The target is a DapH/DapD/GlmU-related protein from Bacteroidaceae, possibly a single domain of it. The binding site spans two short strands and the loops around them, mixing hydrophobic side chains, glycines and positive charges.

Target sequence: MDRRDCKKADRQHRNSAPVMIGDDCFIGAGTIILKGVTIGCRTIVGTDSVITKSLPADCIAGGNPCKVIKIRRPLNGC

Starting antibody Fv: VH: EVQLVESGGGLVQPGGSLRLSCAASGFTISDYGMHWVRQAPGKGLEWVAYINPDTNLTSYADSVKGRFTISADTSKNTAYLQMNSLRAEDTAVYYCARVPSEESTDMAYWGQGTLVTVSS VL: DIQMTQSPSSLSASVGDRVTITCRASQSFIIEVAWYQQKPGKAPKLLIYSDDLLASGVPSRFSGSRSGTDFTLTISSLQPEDFATYYCQQDDALPLRFTFGQGTKVEIK

This is the structural model for those sequences.
Amino acid sequence: MDRRDCKKADRQHRNSAPVMIGDDCFIGAGTIILKGVTIGCRTIVGTDSVITKSLPADCIAGGNPCKVIKIRRPLNGC
Amino acid sequence: EVQLVESGGGLVQPGGSLRLSCAASGFTISDYGMHWVRQAPGKGLEWVAYINPDTNLTSYADSVKGRFTISADTSKNTAYLQMNSLRAEDTAVYYCARVPSEESTDMAYWGQGTLVTVSS
Amino acid sequence: DIQMTQSPSSLSASVGDRVTITCRASQSFIIEVAWYQQKPGKAPKLLIYSDDLLASGVPSRFSGSRSGTDFTLTISSLQPEDFATYYCQQDDALPLRFTFGQGTKVEIK
């Protein structure tokens, strides 16, 4: 599974909807992330997921459409 | 009252197939993750499979991957474990278990178990 | 799969003893551990989830902790009803995996 460092996304146009991924996430291989989605910090997404809506921090999610499977004890925000 | 009742266990020859059922009552199966866990006689617990019935997301232990399939039928409020290519080492009591809440994976509610014996 | 190595495999103790059971994960990616109690002829019972949180109805003499990949279940003062087999379980590995340790049998001395 790939790890990605998260970066603040810039909005460039009103038709542009950047994907924003918080720090310390794990995004499984083959996962598709639709535009405009935000994934909170420390969230784990299973392989071959299709993320159509934003995900909170500190959860485990997966599937098509991707849904939260488990919410873990949260750490302090992003 | 949350209840889980496993059935479908029995004697089967190596290479055979068997389908286990986990009938749920007191809750709607699509709202909760479900597990199968097995315990060979005199041995410890071994996790087998997980399903989120709402999304059909599944996960399997390496020892059963490719041979077993977990599924759920929300219209019957029942989870299943289809076991193919059975081996002697698959002999165990099989439990189904439900998570405590919609967004958790711990195994809070357990059935009574059903015995599967794989023997010539 | 992630391996969960549990120690000891068995122990003998008296009522009132402090009992400590350790579980070690084979990989550094384990995020959370749960602990279960099982008595002969019965299904397991969840005791601890998310490393150190007590499940509903579990007495406060049970506690969990972690240090890196080492996880500990402690019974501060063993009671007669605590003689059972205890299992740790990995609960957030990638991909989603839920591997049990081998178990620790706690017997009356």

H: and L: mark the binder's heavy and light chains, each numbered sequentially; unprefixed residues belong to the target. All structures and binding changes are computed, and none is confirmed by measurement.

## Step 1

H:Asp54 forms a salt bridge with Lys67, and L:Asp91 forms one with Lys70. What happens to binding with H:Asp54Glu and L:Asp91Glu?

Result: Predicted binding stays put. Both glutamates keep their bridges, and L:Glu91 also rests against Lys70. The flexible lysines probably accommodate either length of acid. The starting design remains the current lead.

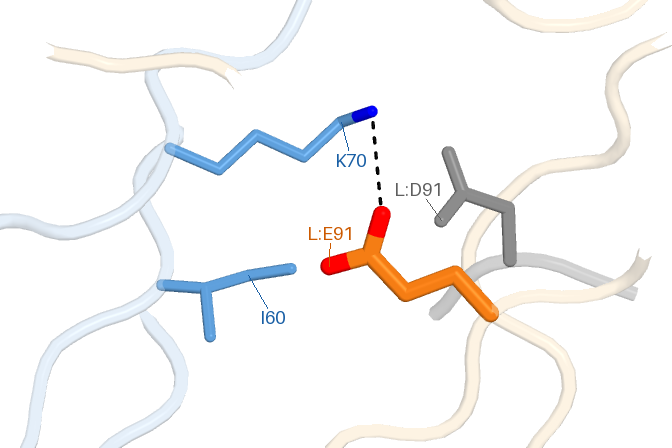
L:Asp91Glu near Ile60 and Lys70, with the old side chain gray, the new one orange and target residues blue. Throughout, dashed lines are the polar contacts of just the one model drawn; the text follows the consensus of the predictions, so the two can differ.

## Step 2

H:Glu103 lies against Val68 and Ile71, with a backbone-to-backbone hydrogen bond to Ile71, while L:Phe29 has no lasting contact. Would H:Glu103Tyr and L:Phe29Ile make the binder better?

Result: Probably not; it looks unchanged in the model. H:Tyr103 keeps those contacts and adds Lys70, while L:Ile29 stays free. The binder shifts, gaining light-chain contacts but losing some in CDR-H2, which may cancel out. Neither change is kept.

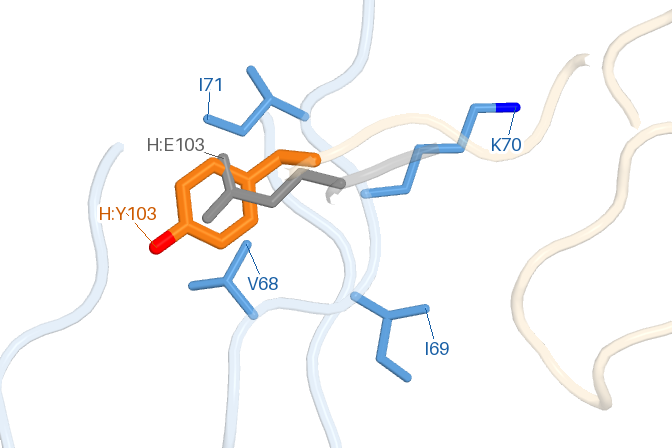
H:Glu103Tyr beside Val68, Ile69, Lys70 and Ile71.

## Step 3

H:Asp54 sits against Lys67 and pairs with its charge. How does H:Asp54Arg look for binding?

Result: Promising: predicted binding improves, giving a new lead. Arginine gives up the salt bridge but still touches Lys67 and hydrogen-bonds to the Val68 backbone. H:Thr55 and H:Asn56 gain bonds to the Asn64 backbone. These anchors apparently outweigh the bridge and a few packing contacts lost elsewhere.

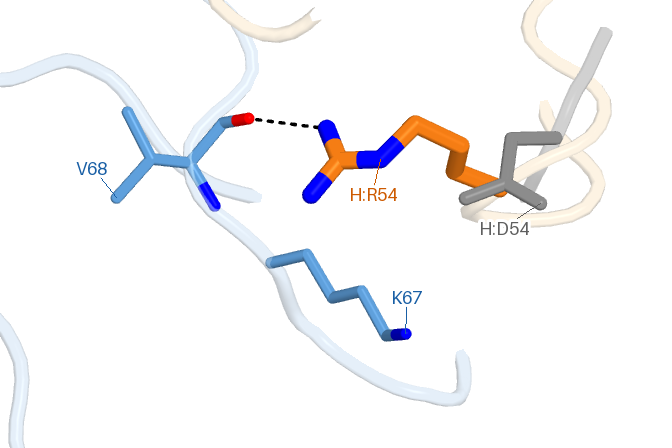
H:Asp54Arg with Lys67 and Val68.

## Step 4

L:Leu96, in CDR-L3, only grazes Ile69. After L:Leu96Tyr, does binding go down?

Result: Yes, predicted binding falls sharply, and the change is dropped. No reliable bound arrangement emerges, so contacts cannot explain why. The loop, as it stands, may be unable to place the larger ring.

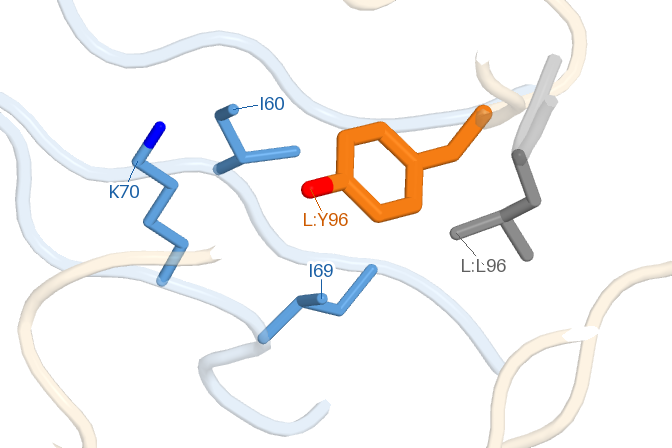
L:Leu96Tyr near Ile60, Ile69 and Lys70.

## Step 5

H:Thr55 touches Lys67 and bonds backbone to backbone with Asn64; L:Phe29 remains unengaged. Is H:Thr55Val with L:Phe29Ile a downgrade?

Result: No, a predicted upgrade, and both changes are kept. Valine preserves threonine's contacts and takes over Gly62 and Gly63 from H:Leu57, plausibly because a methyl suits that surface better than a hydroxyl. L:Ile29 now meets Phe26, as does L:Leu94. Either change could be responsible.

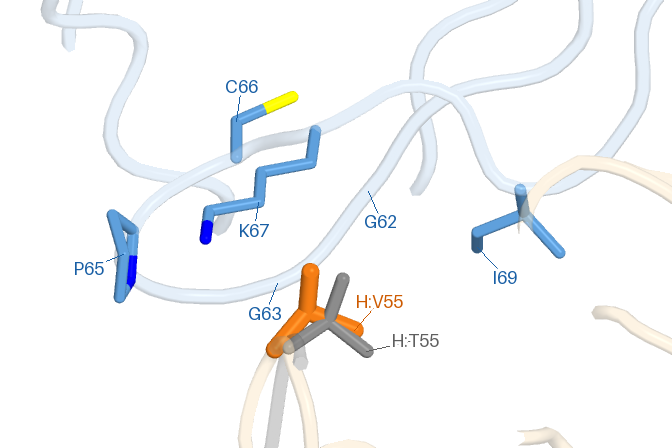
H:Thr55Val with Gly62, Gly63, Lys67 and Ile69.

## Step 6

H:Val55 covers Gly62, Gly63 and Lys67 and bonds to Asn64, while L:Leu96 brushes Ile69. What happens with H:Val55Ile and L:Leu96Gln?

Result: Predicted binding decreases greatly, and the current lead stands. The complex cannot be modelled with confidence. Isoleucine might crowd the glycines, or glutamine might lack polar partners, but there are no contacts to check.

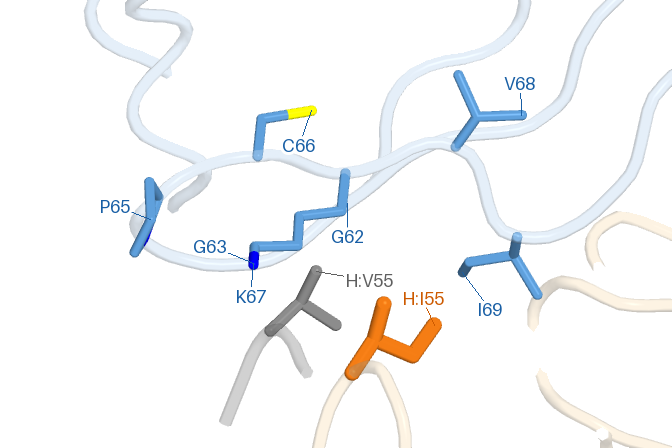
H:Val55Ile near Gly62, Gly63, Lys67 and Ile69.

## Step 7

In CDR-L1, L:Glu32 touches Lys70 and Arg72, salt-bridges the lysine and hydrogen-bonds to the Arg73 backbone. L:Leu53 just reaches Arg73. Would L:Glu32Pro and L:Leu53Thr help?

Result: Probably not; the prediction is far worse, with no dependable binding position, so both are discarded. Proline removes a well-connected acid and constrains the backbone, making it the likelier cause, though it is not tested alone.

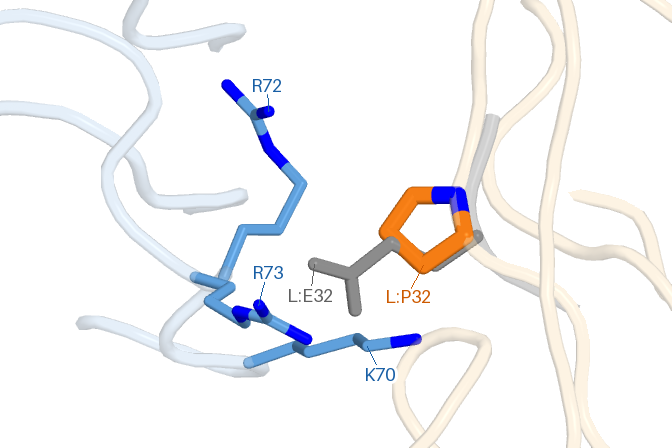
L:Glu32Pro, overlaid on the earlier design's pose, with Lys70, Arg72 and Arg73.

## Step 8

L:Asp52, in CDR-L2, salt-bridges Arg73, and L:Ala93 nestles against Ile44 and Ile60. How do L:Asp52Pro and L:Ala93Leu look?

Result: Poor; predicted binding deteriorates, and neither is kept. Proline touches Arg73 without balancing its charge, and leucine reaches only the same two isoleucines. The lost bridge may be the cost, even though H:Asp106 gains one with Lys70.

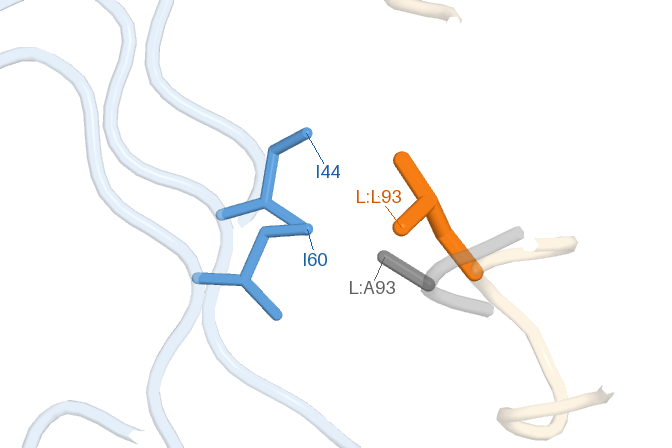
L:Ala93Leu with Ile44 and Ile60.

## Step 9

H:Glu103 still contacts Val68 and Ile71, and L:Asp52 pairs with Arg73. After H:Glu103Trp and L:Asp52Trp, does binding go down?

Result: Yes, it is predicted to, so the current lead stays. H:Trp103 merely repeats glutamate's contacts, and L:Trp52 loses hold of the target. The binder shifts, making some new contacts but pulling H:Val55 off Gly62, Gly63 and Asn64. Losing that anchor and the Arg73 bridge probably hurts.

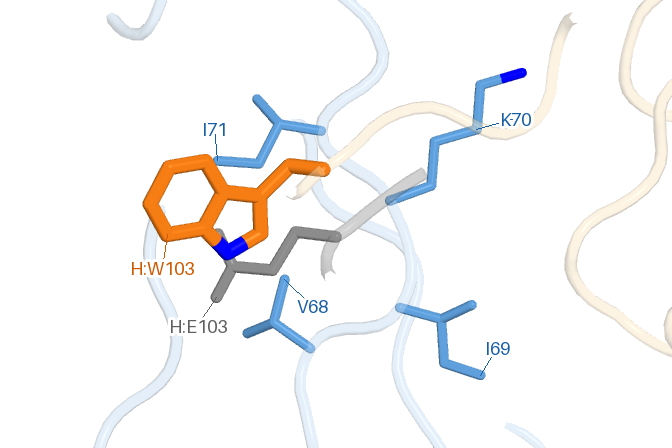
H:Glu103Trp beside Val68, Ile69, Lys70 and Ile71.

## Step 10

L:Pro95 makes no stable contact, and L:Leu96 skims Ile69. Should L:Pro95Leu with L:Leu96Tyr be considered a downgrade?

Result: No, a computed upgrade that becomes the current lead. L:Tyr96 lies against Gly46, Gly62 and Ile69, and hydrogen-bonds to Ser49 and the backbones of Gly46 and Thr47. L:Leu94 also bonds to Thr47, although L:Glu32 loses several contacts.

L:Leu95 itself hardly touches Thr47. Since tyrosine fares badly in step 4, removing proline may free the loop to seat the ring, but the changes from step 5 could also matter.

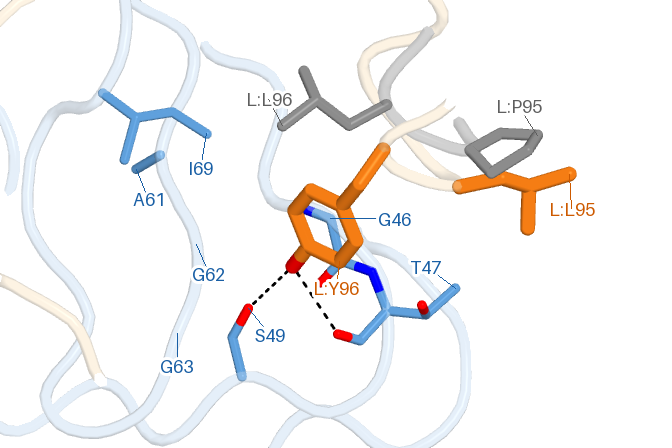
L:Leu96Tyr and L:Pro95Leu near Gly46, Thr47, Ser49, Gly62 and Ile69.

## Step 11

H:Thr105, in CDR-H3, rests on Lys70, and L:Ile30 contacts Phe26 and Ile44. What happens with H:Thr105Ile and L:Ile30Ala?

Result: Predicted binding increases, and both are carried forward. H:Ile105 touches Ile69 as well as Lys70, while L:Ala30 retains only Ile44. Extra hydrophobic cover on the strand is a plausible benefit, but the two effects cannot be separated.

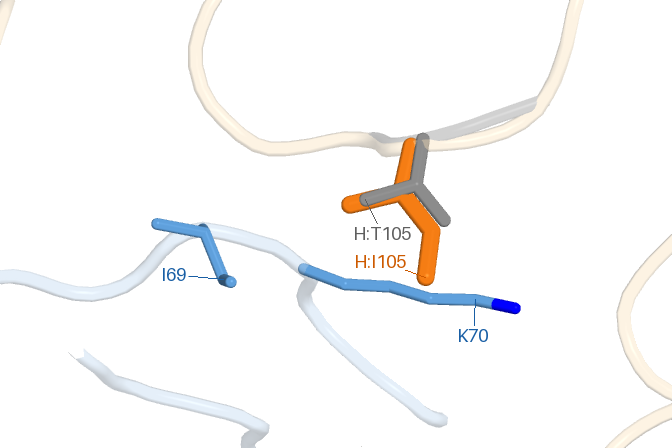
H:Thr105Ile with Ile69 and Lys70.

## Step 12

L:Ser50 hydrogen-bonds to Lys70 and, through backbone, to Arg73, which L:Asp52 salt-bridges. Would L:Ser50Tyr and L:Asp52Tyr improve the binder?

Result: Probably not; the model looks worse, and both are dropped. L:Tyr50 spreads over Lys70, Ile71 and Arg73 and bonds to the Ile71 backbone, while L:Tyr52 leans on Arg73. However, the Arg73 bridge and the one from H:Asp106 to Lys70 disappear. Added packing seems a poor trade for these charge pairs.

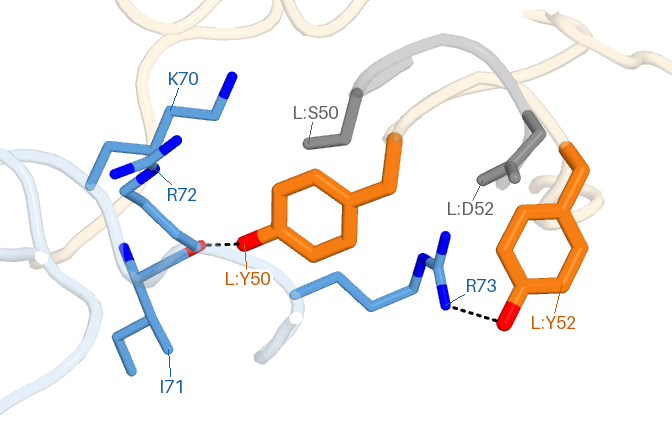
L:Ser50Tyr and L:Asp52Tyr with Lys70, Ile71, Arg72 and Arg73.

## Step 13

H:Glu102 lightly touches Val68 and Ile69, and L:Ser50 bonds to Lys70 and Arg73. How do H:Glu102Met and L:Ser50Gln look?

Result: Poor; computed binding weakens, leaving the current lead in place. Methionine remains peripheral, and glutamine swaps serine's bonds for one to the Ile71 backbone. H:Asp106 again loses Lys70, suggesting that larger residues at L:50 disturb that lysine's surroundings.

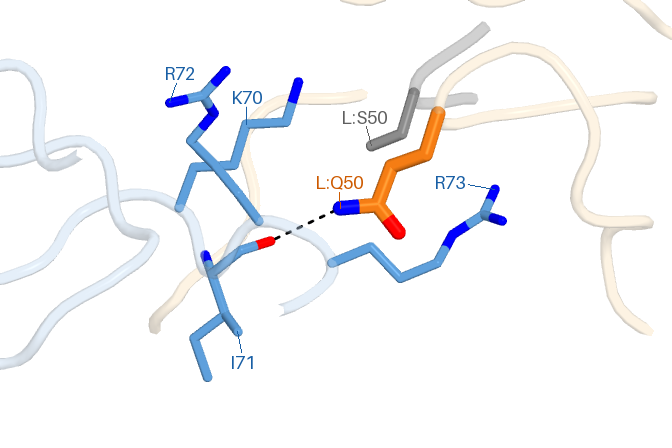
L:Ser50Gln with Lys70, Ile71, Arg72 and Arg73.

## Step 14

H:Leu57 grazes Ile69. L:Tyr96 bonds to Gly46, Thr47 and Ser49 and contacts Gly62 and Ile69. After H:Leu57Ile and L:Tyr96Asp, does binding go down?

Result: Yes, steeply in the prediction, and neither is kept. No trustworthy complex is obtained. Aspartate probably cannot fill the ring's space or reach its partners, though H:Ile57 may share the blame.

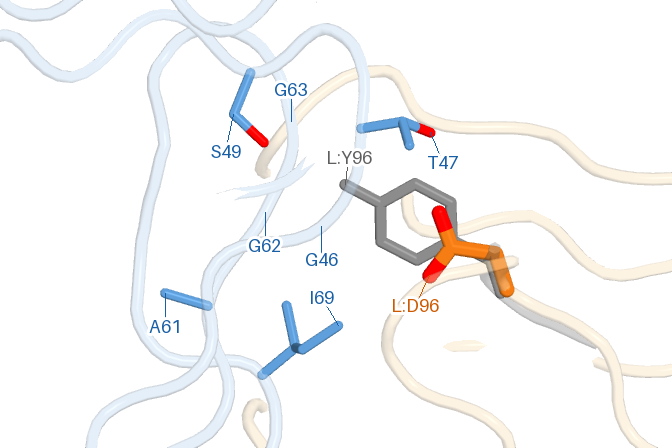
L:Tyr96Asp, overlaid on the earlier design's pose, near Gly46, Thr47, Ser49, Gly62 and Ile69.

## Step 15

L:Asp91, in CDR-L3, salt-bridges Lys70. Is L:Asp91Thr a downgrade?

Result: No, a predicted upgrade, and it is kept. Threonine makes no lasting target contact, L:Glu32 settles against Lys70, and H:Val55 loses Gly62. These contacts do not clearly explain the gain. With L:Glu32 and H:Asp106 already pairing with Lys70, a third acid may be surplus.

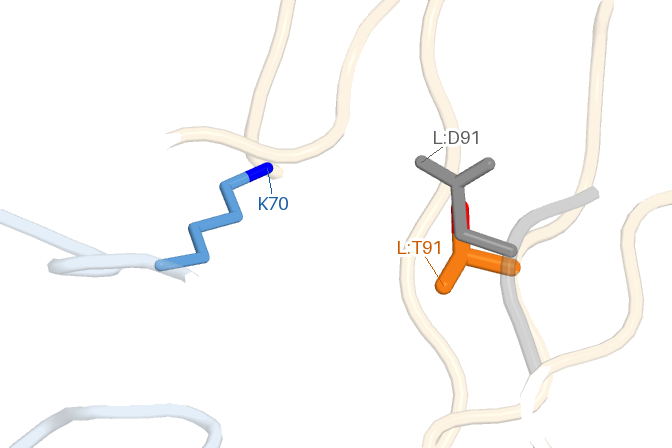
L:Asp91Thr near Lys70.

## What the predictions favor

The design from step 15 is the best overall, with a confidently modelled interface and far better predicted binding than the start. It carries H:Asp54Arg, H:Thr55Val, H:Thr105Ile, L:Phe29Ile, L:Ile30Ala, L:Asp91Thr, L:Pro95Leu and L:Leu96Tyr.

Final sequence: VH: EVQLVESGGGLVQPGGSLRLSCAASGFTISDYGMHWVRQAPGKGLEWVAYINPRVNLTSYADSVKGRFTISADTSKNTAYLQMNSLRAEDTAVYYCARVPSEESIDMAYWGQGTLVTVSS VL: DIQMTQSPSSLSASVGDRVTITCRASQSIAIEVAWYQQKPGKAPKLLIYSDDLLASGVPSRFSGSRSGTDFTLTISSLQPEDFATYYCQQTDALLYRFTFGQGTKVEIK

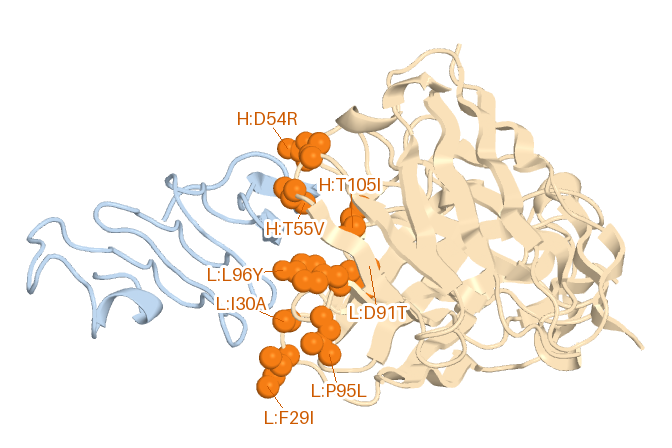
The final complex, with the target pale blue, the binder pale orange and side chains that differ from the start as orange spheres.

The predictions favor hydrogen bonds to the target's exposed backbone. H:Arg54 reaches Val68, H:Val55 and H:Asn56 hold Asn64, and H:Glu103 and H:Ser104 pair with Ile71 and Ile69. At the Gly46 to Ser49 loop, they favor L:Tyr96, which both packs and bonds, provided it comes with leucine in place of L:Pro95.

Compact nonpolar side chains suit the hydrophobic surfaces: H:Val55 and H:Ile105 around Ile69, and L:Ile29, L:Ala30, L:Ala93 and L:Leu94 across Phe26, Ile44 and Ile60. The basic stretch of Lys70, Arg72 and Arg73 favors acids at L:32, L:52 and H:106, with a small serine at L:50. Not every salt bridge is needed, since the aspartates at H:54 and L:91 are better replaced in these models.

The changes to avoid, although each is tested with a partner, are removing the acid at L:32 or L:52, enlarging L:Ser50, and placing glutamine or aspartate at L:96. Aromatic bulk at H:103 shows no predicted benefit.